# Nanobody variants against a bacterial YlxR domain-containing protein

The target is a bacterial YlxR domain-containing protein.

Target sequence: MGAKKGPRPKHVPQRTCVGCREVLAKRGLIRIVRTDGGVQLDKTGKLAGRGAYLHDKRSCWEKAIQRGSLARNLKIELTETDQANLIKWMDELPAEDGSTGA

Starting nanobody, numbered sequentially along the chain: QVQLVETGGGLVQPGGSLRLSCTASGYLIRLFTMNWVRQAPGKGLEWLSRINGLTGSIKYADSVKGRFTISRDNAKNTLYLQMNSLQPDDTAVYFCARGTEFDVTNPGGFDSWGQGTQVTVSS

All structures here, and all gains, losses and ties in binding, are computed rather than measured.

## CDR1 and the target's helices

The first variant puts arginine in place of the binder's Gly26 and valine in place of Leu31. In the starting design, our initial reference, Gly26 makes a backbone hydrogen bond to target Glu80, while Leu31 makes one to target Gln66 and rests against Ile65, Gln83 and Ile87. The model estimates that the pair diminishes binding. No reliable bound structure emerges, so contacts cannot explain the loss.

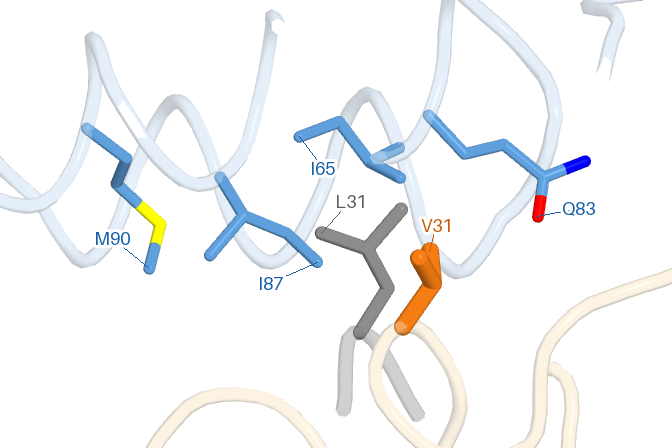
Valine (orange) in place of Leu31 (gray), with target Ile65, Gln83, Ile87 and Met90 in blue. In every panel, a dashed line is a polar contact in that particular model; some don't hold up in repeat predictions, and the text doesn't count them.

Next come alanine in place of that same Leu31 and glutamate in place of Phe102, a CDR3 residue that grazes target Glu62, Lys63 and Gln66. This binder is predicted to grip far more firmly and becomes the reference. Ala31 keeps the backbone bond to target Gln66 and the contact with Gln83, while Glu102 has no steady partner. Target Ile87 now meets binder Leu54 instead of Leu28. A smaller residue at 31 may let the loops settle differently, though either edit could be responsible.

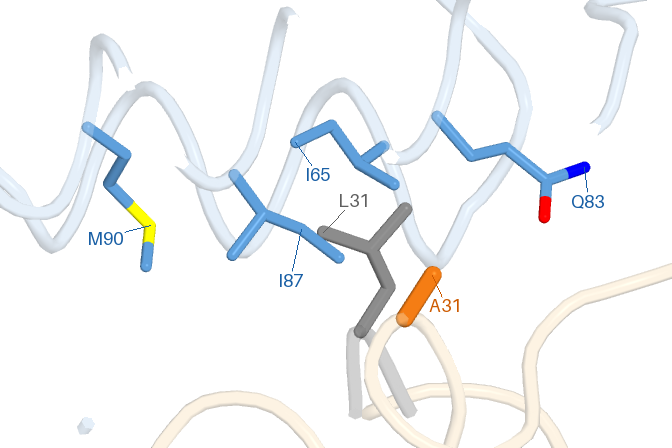
Alanine in place of Leu31, beside target Ile65, Gln83, Ile87 and Met90.

Lysine in place of Gly26 and glutamine in place of Ala31 alter the residues with backbone bonds to target Glu80 and Gln66, respectively. The combination is computed to be very unfavorable for binding. The binder cannot be placed with confidence, perhaps because long side chains crowd these close approaches.

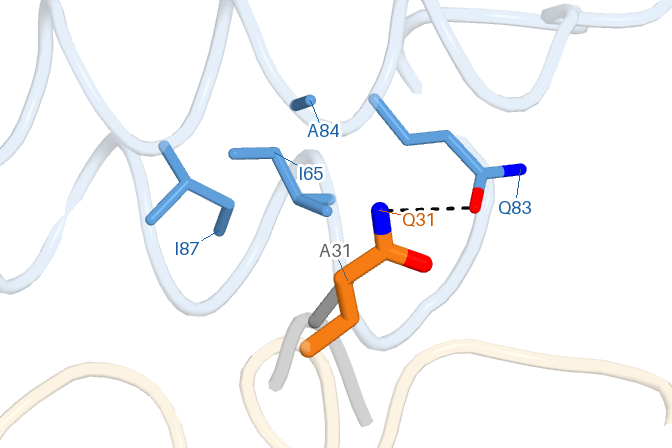
Glutamine in place of Ala31, near target Ile65, Gln83, Ala84 and Ile87.

Another variant has proline in place of Tyr27, which makes a backbone hydrogen bond to target Glu80, and valine in place of Thr55, which lies against target Glu62. Modelled binding falls sharply, with no dependable pose. Proline lacks an amide hydrogen and restricts the backbone, which could disturb CDR1, but losing the Thr55 hydroxyl may also matter.

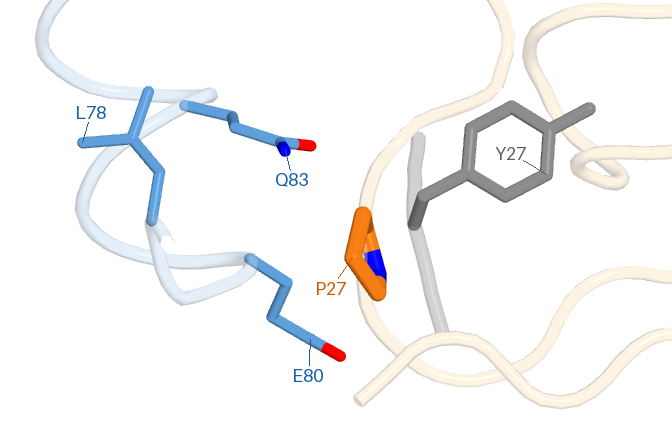
Proline in place of Tyr27, with target Leu78, Glu80 and Gln83.

Threonine in place of Ala31, which touches target Gln83, comes with glutamine in place of Phe32, which leans on target Gln66. The expected grip is much weaker than the reference's. The bound arrangement is uncertain, so branching at 31 and loss of the ring at 32 are only plausible causes.

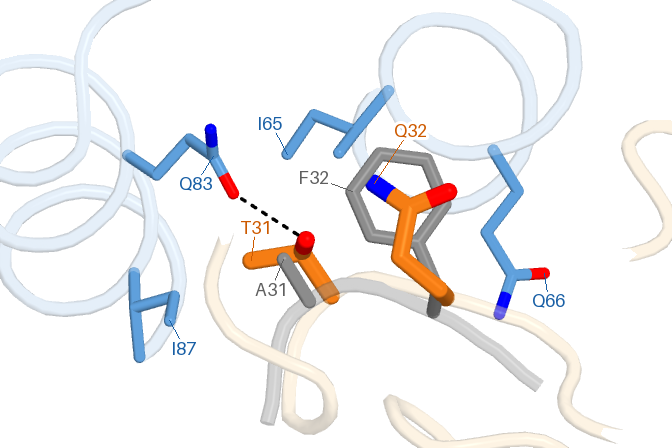
Threonine in place of Ala31 and glutamine in place of Phe32, with target Ile65, Gln66, Gln83 and Ile87.

Lysine in place of Leu28 is paired with asparagine in place of Phe32. Leu28 lies across target Glu80, Gln83 and Ala84, with a backbone bond to Gln83, and Phe32 covers target Gln66. These edits are predicted to be strongly unfavorable, and no convincing complex forms. Polar replacements probably give up useful hydrophobic burial.

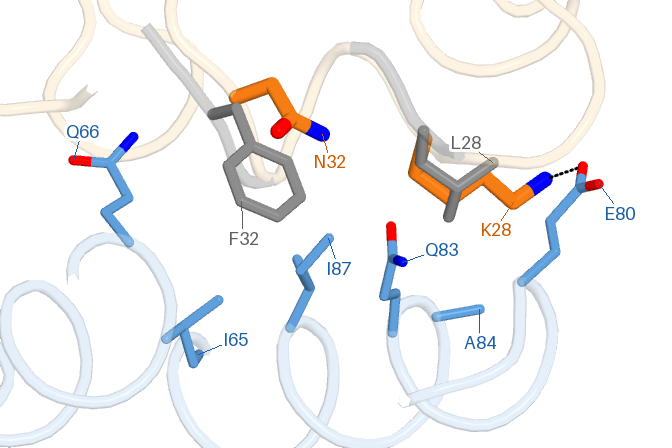
Lysine in place of Leu28 and asparagine in place of Phe32, near target Gln66, Glu80, Gln83 and Ala84.

Arginine in place of Tyr27 and isoleucine in place of Ala31 again change residues with backbone bonds to target Glu80 and Gln66. The model estimates a large drop in binding and offers no trustworthy pose. Isoleucine may be too bulky here, although its effect cannot be separated from the arginine's.

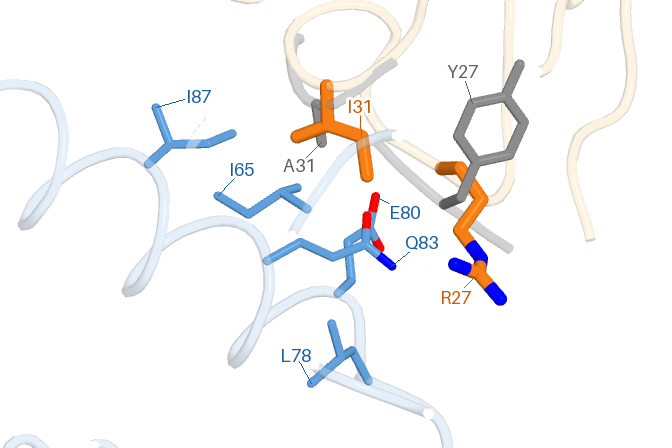
Isoleucine in place of Ala31 and arginine in place of Tyr27, near target Ile65, Glu80, Gln83 and Ile87.

Threonine in place of Tyr27, the backbone partner of target Glu80, comes with histidine in place of Thr100, which only brushes target Gln66. The resulting binder is predicted to hold on more firmly, and both edits join the reference. Thr27 hydrogen-bonds to target Gln83, His100 bonds to the backbone of target Gln66, and binder Phe32 gains contact with target Gln83. Either new bond could help anchor its loop.

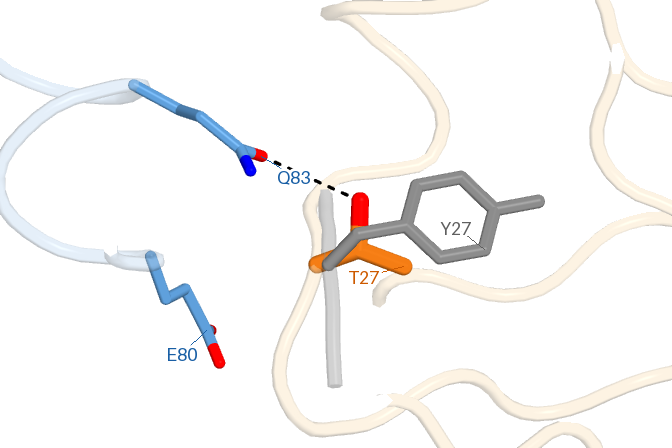
Threonine in place of Tyr27, beside target Glu80 and Gln83.

## CDR2 and the patch between target Glu62 and Met90

Now isoleucine goes in place of Leu54 and aspartate in place of Glu101. Leu54 touches target Glu62, Ile65, Gln66 and Ile87 and has a backbone bond to Arg58, while Glu101 lies against target Arg67 in a salt bridge. The pair is computed to be favorable and is carried forward. Ile54 exchanges the target Arg58 and Ile65 contacts for Met90, and Asp101 keeps the salt bridge. Binder Ala31 reaches target Ile87, and binder Asn52 bonds to target Glu62. A snugger fit may outweigh the new proximity of two negative charges, binder Glu102 and target Glu62.

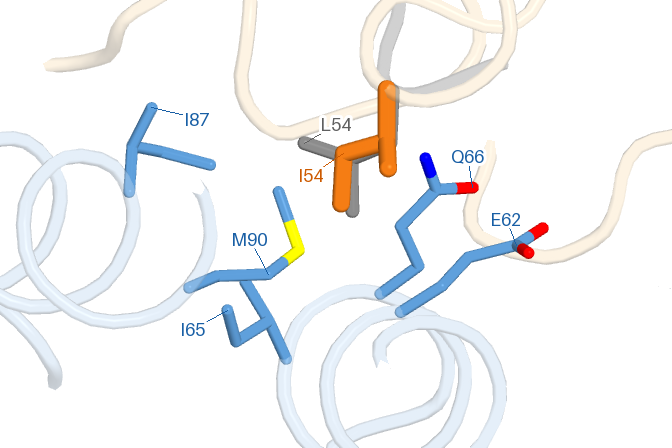
Isoleucine in place of Leu54, among target Glu62, Ile65, Gln66, Ile87 and Met90.

Tyrosine in place of Thr33, which hydrogen-bonds to target Gln66, accompanies leucine in place of Ile54, which touches target Glu62, Gln66, Ile87 and Met90. Estimated binding declines. Leu54 keeps those neighbors, but Tyr33 merely rests against target Gln66. The binder loses its links from Ala31, Asn52 and Asp101 to target Ile87, Glu62 and Arg67, respectively, and its Arg30 approaches the like-charged target Arg58. The large ring may be shifting the loops.

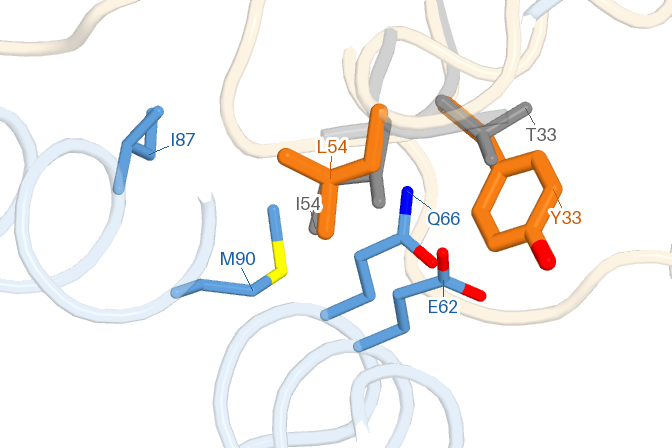
Leucine in place of Ile54 and tyrosine in place of Thr33, with target Glu62, Gln66, Ile87 and Met90.

## Around target Gln83

Glutamine in place of Thr27 changes a hydrogen-bond partner of target Gln83, while arginine in place of Ala31 changes a methyl group set against target Gln83 and Ile87. The predicted grip is far looser, and no pose is credible. Arginine would plausibly struggle to fit its length and charge where alanine sits.

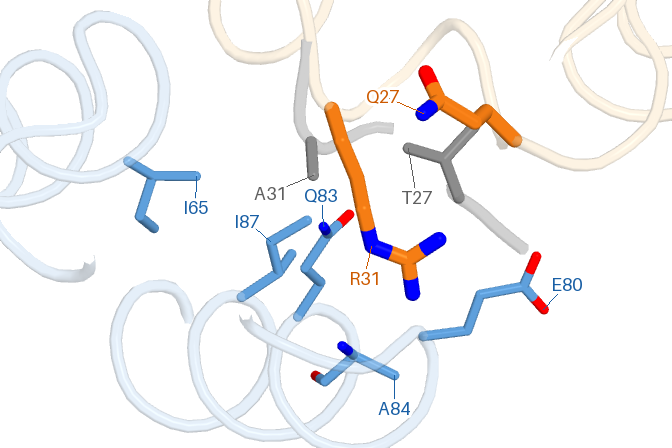
Arginine in place of Ala31 and glutamine in place of Thr27, near target Ile65, Glu80, Gln83 and Ile87.

Leucine in place of that same Thr27 is combined with tyrosine in place of Phe32, which contacts target Gln66 and Gln83. The pair is roughly neutral for modelled binding, so the reference stays. Leu27 only skims target Glu80 and Gln83, while Tyr32 keeps the ring's contacts and adds target Ile65. Binder Gly26 gains a backbone bond to target Gln83, and Ala31 trades its contact there for a backbone bond to target Gln66. These gains may offset the lost Thr27 bond.

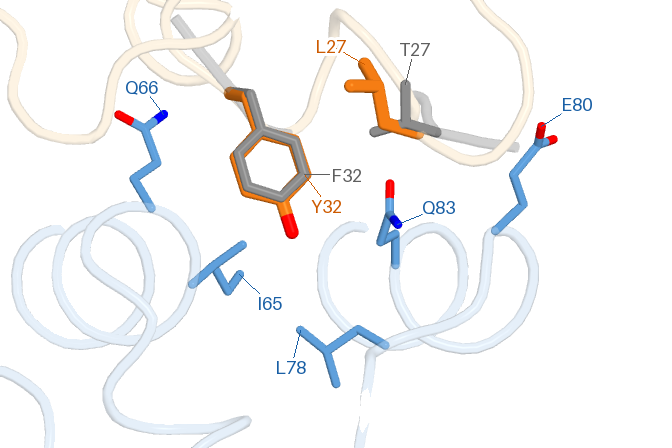
Tyrosine in place of Phe32 and leucine in place of Thr27, with target Ile65, Gln66, Glu80 and Gln83.

## Around target Glu62 and Gln66

Alanine goes in place of Thr33 and threonine in place of Asn52. Both old residues hydrogen-bond to target Gln66, and Asn52 also bonds to target Glu62. The model estimates greatly diminished binding. Thr52 scarcely reaches either partner, and binder Ala31 and Ile54 lose target Ile87 and Gln66, respectively. New backbone bonds from Ala33 and Gly53 to target Gln66, and a salt bridge from Glu102 to target Arg67, apparently cannot replace the original side-chain network.

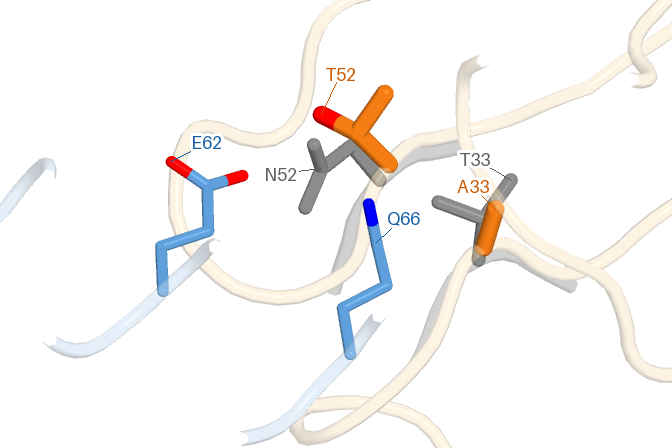
Threonine in place of Asn52 and alanine in place of Thr33, beside target Glu62 and Gln66.

Tyrosine in place of Gly53, which lightly touches target Gln66, comes with asparagine in place of Ile54, which spans target Glu62, Gln66, Ile87 and Met90. This binder is expected to grip much less firmly. Tyr53 lies against target Glu62, but Asn54 only grazes target Glu62 and Ser99, and Ala31 loses target Ile87. Giving up the hydrophobic patch is the likely cost.

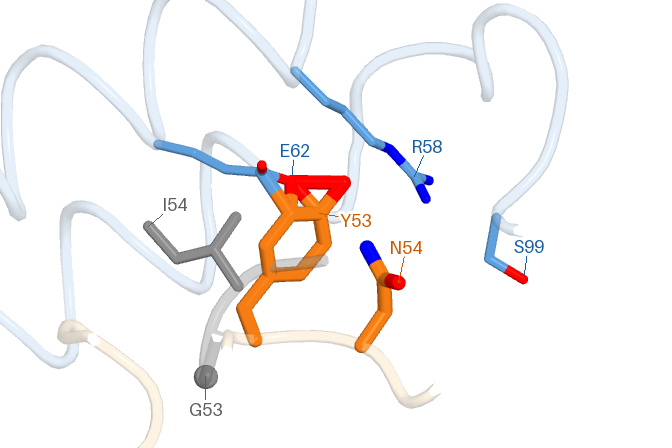
Asparagine in place of Ile54 and tyrosine in place of Gly53, with the old binder laid onto the new pose near target Arg58, Glu62 and Ser99.

Aspartate in place of Asn52, the partner of target Glu62 and Gln66, is paired with leucine in place of Ile54 on that same patch. The edits are predicted to be unfavorable. Asp52 bonds only to target Gln66, and Leu54 retains only target Glu62 and Ile87. Binder Thr33 loses its bond to target Gln66, and Ala31 its contact with target Ile87. Aspartate lacks asparagine's amide donor and probably repels the target glutamate, though leucine may contribute.

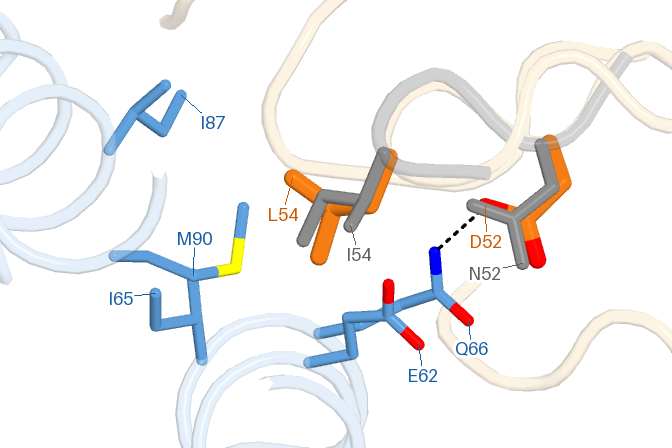
Leucine in place of Ile54 and aspartate in place of Asn52, with target Glu62, Gln66, Ile87 and Met90.

## CDR1 beside target Ile87

Isoleucine goes in place of Arg30, which lies on target Ile87 and forms a salt bridge with Asp91, and asparagine in place of Phe32, which meets target Gln66 and Gln83. Computed binding drops steeply. Ile30 still touches target Ile87 but cannot pair charges, and Asn32 hydrogen-bonds to target Gln83. The bonds from binder Asn52 to target Glu62 and from His100 to target Gln66 disappear. Both the missing salt bridge and the missing ring could matter.

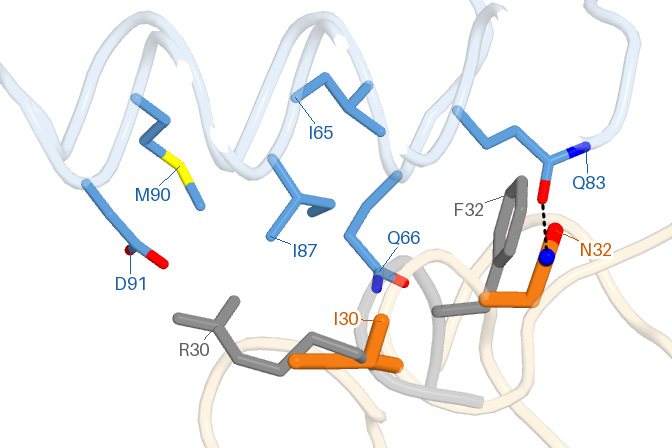
Asparagine in place of Phe32 and isoleucine in place of Arg30, near target Gln66, Gln83, Ile87 and Asp91.

Valine in place of Ala31, which touches target Gln83 and Ile87, joins tyrosine in place of Thr33, which bonds to target Gln66. The predicted grip is weaker than the reference's. Val31 keeps target Ile87 and makes a backbone bond to Gln66, while Tyr33 contacts that glutamine without bonding. As in the other Tyr33 variant, binder Asn52 and Asp101 lose their links to target Glu62 and Arg67, which casts suspicion on the tyrosine.

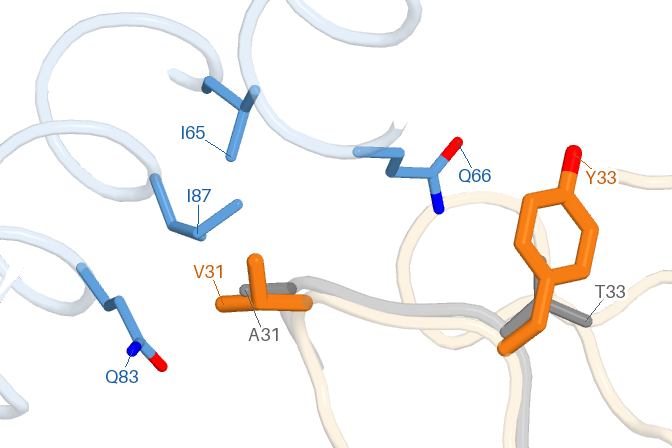
Valine in place of Ala31 and tyrosine in place of Thr33, with target Ile65, Gln66, Gln83 and Ile87.

## The whole interface

The best design differs from the start by Thr27, Ala31, Ile54, His100, Asp101 and Glu102. Its predicted binding is far better, and its interface is modelled with confidence.

Its sequence: QVQLVETGGGLVQPGGSLRLSCTASGTLIRAFTMNWVRQAPGKGLEWLSRINGITGSIKYADSVKGRFTISRDNAKNTLYLQMNSLQPDDTAVYFCARGHDEDVTNPGGFDSWGQGTQVTVSS

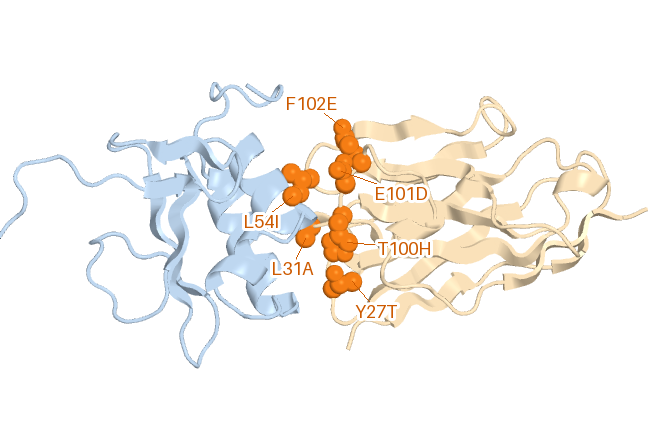
The final complex, with the target pale blue, the binder pale orange and side chains that differ from the start as orange spheres.

Because the edits come in pairs, preferences at single positions are inferences. In CDR1, the predictions favor hydrophobic Leu28, positive Arg30 opposite target Asp91, small Ala31, and an aromatic ring at 32. Thr27 offers target Gln83 a hydrogen bond, although leucine is tolerated alongside Tyr32.

Around target Gln66, they favor the hydrogen-bonding side chains of Thr33, Asn52 and His100, flanked by Ile54 on target Ile87 and Met90 and an acidic residue at 101 facing target Arg67. They argue against bulk at 31 or 33, proline at 27, nonaromatic polar residues at 28, 32 or 54, and a negative charge at 52 beside target Glu62.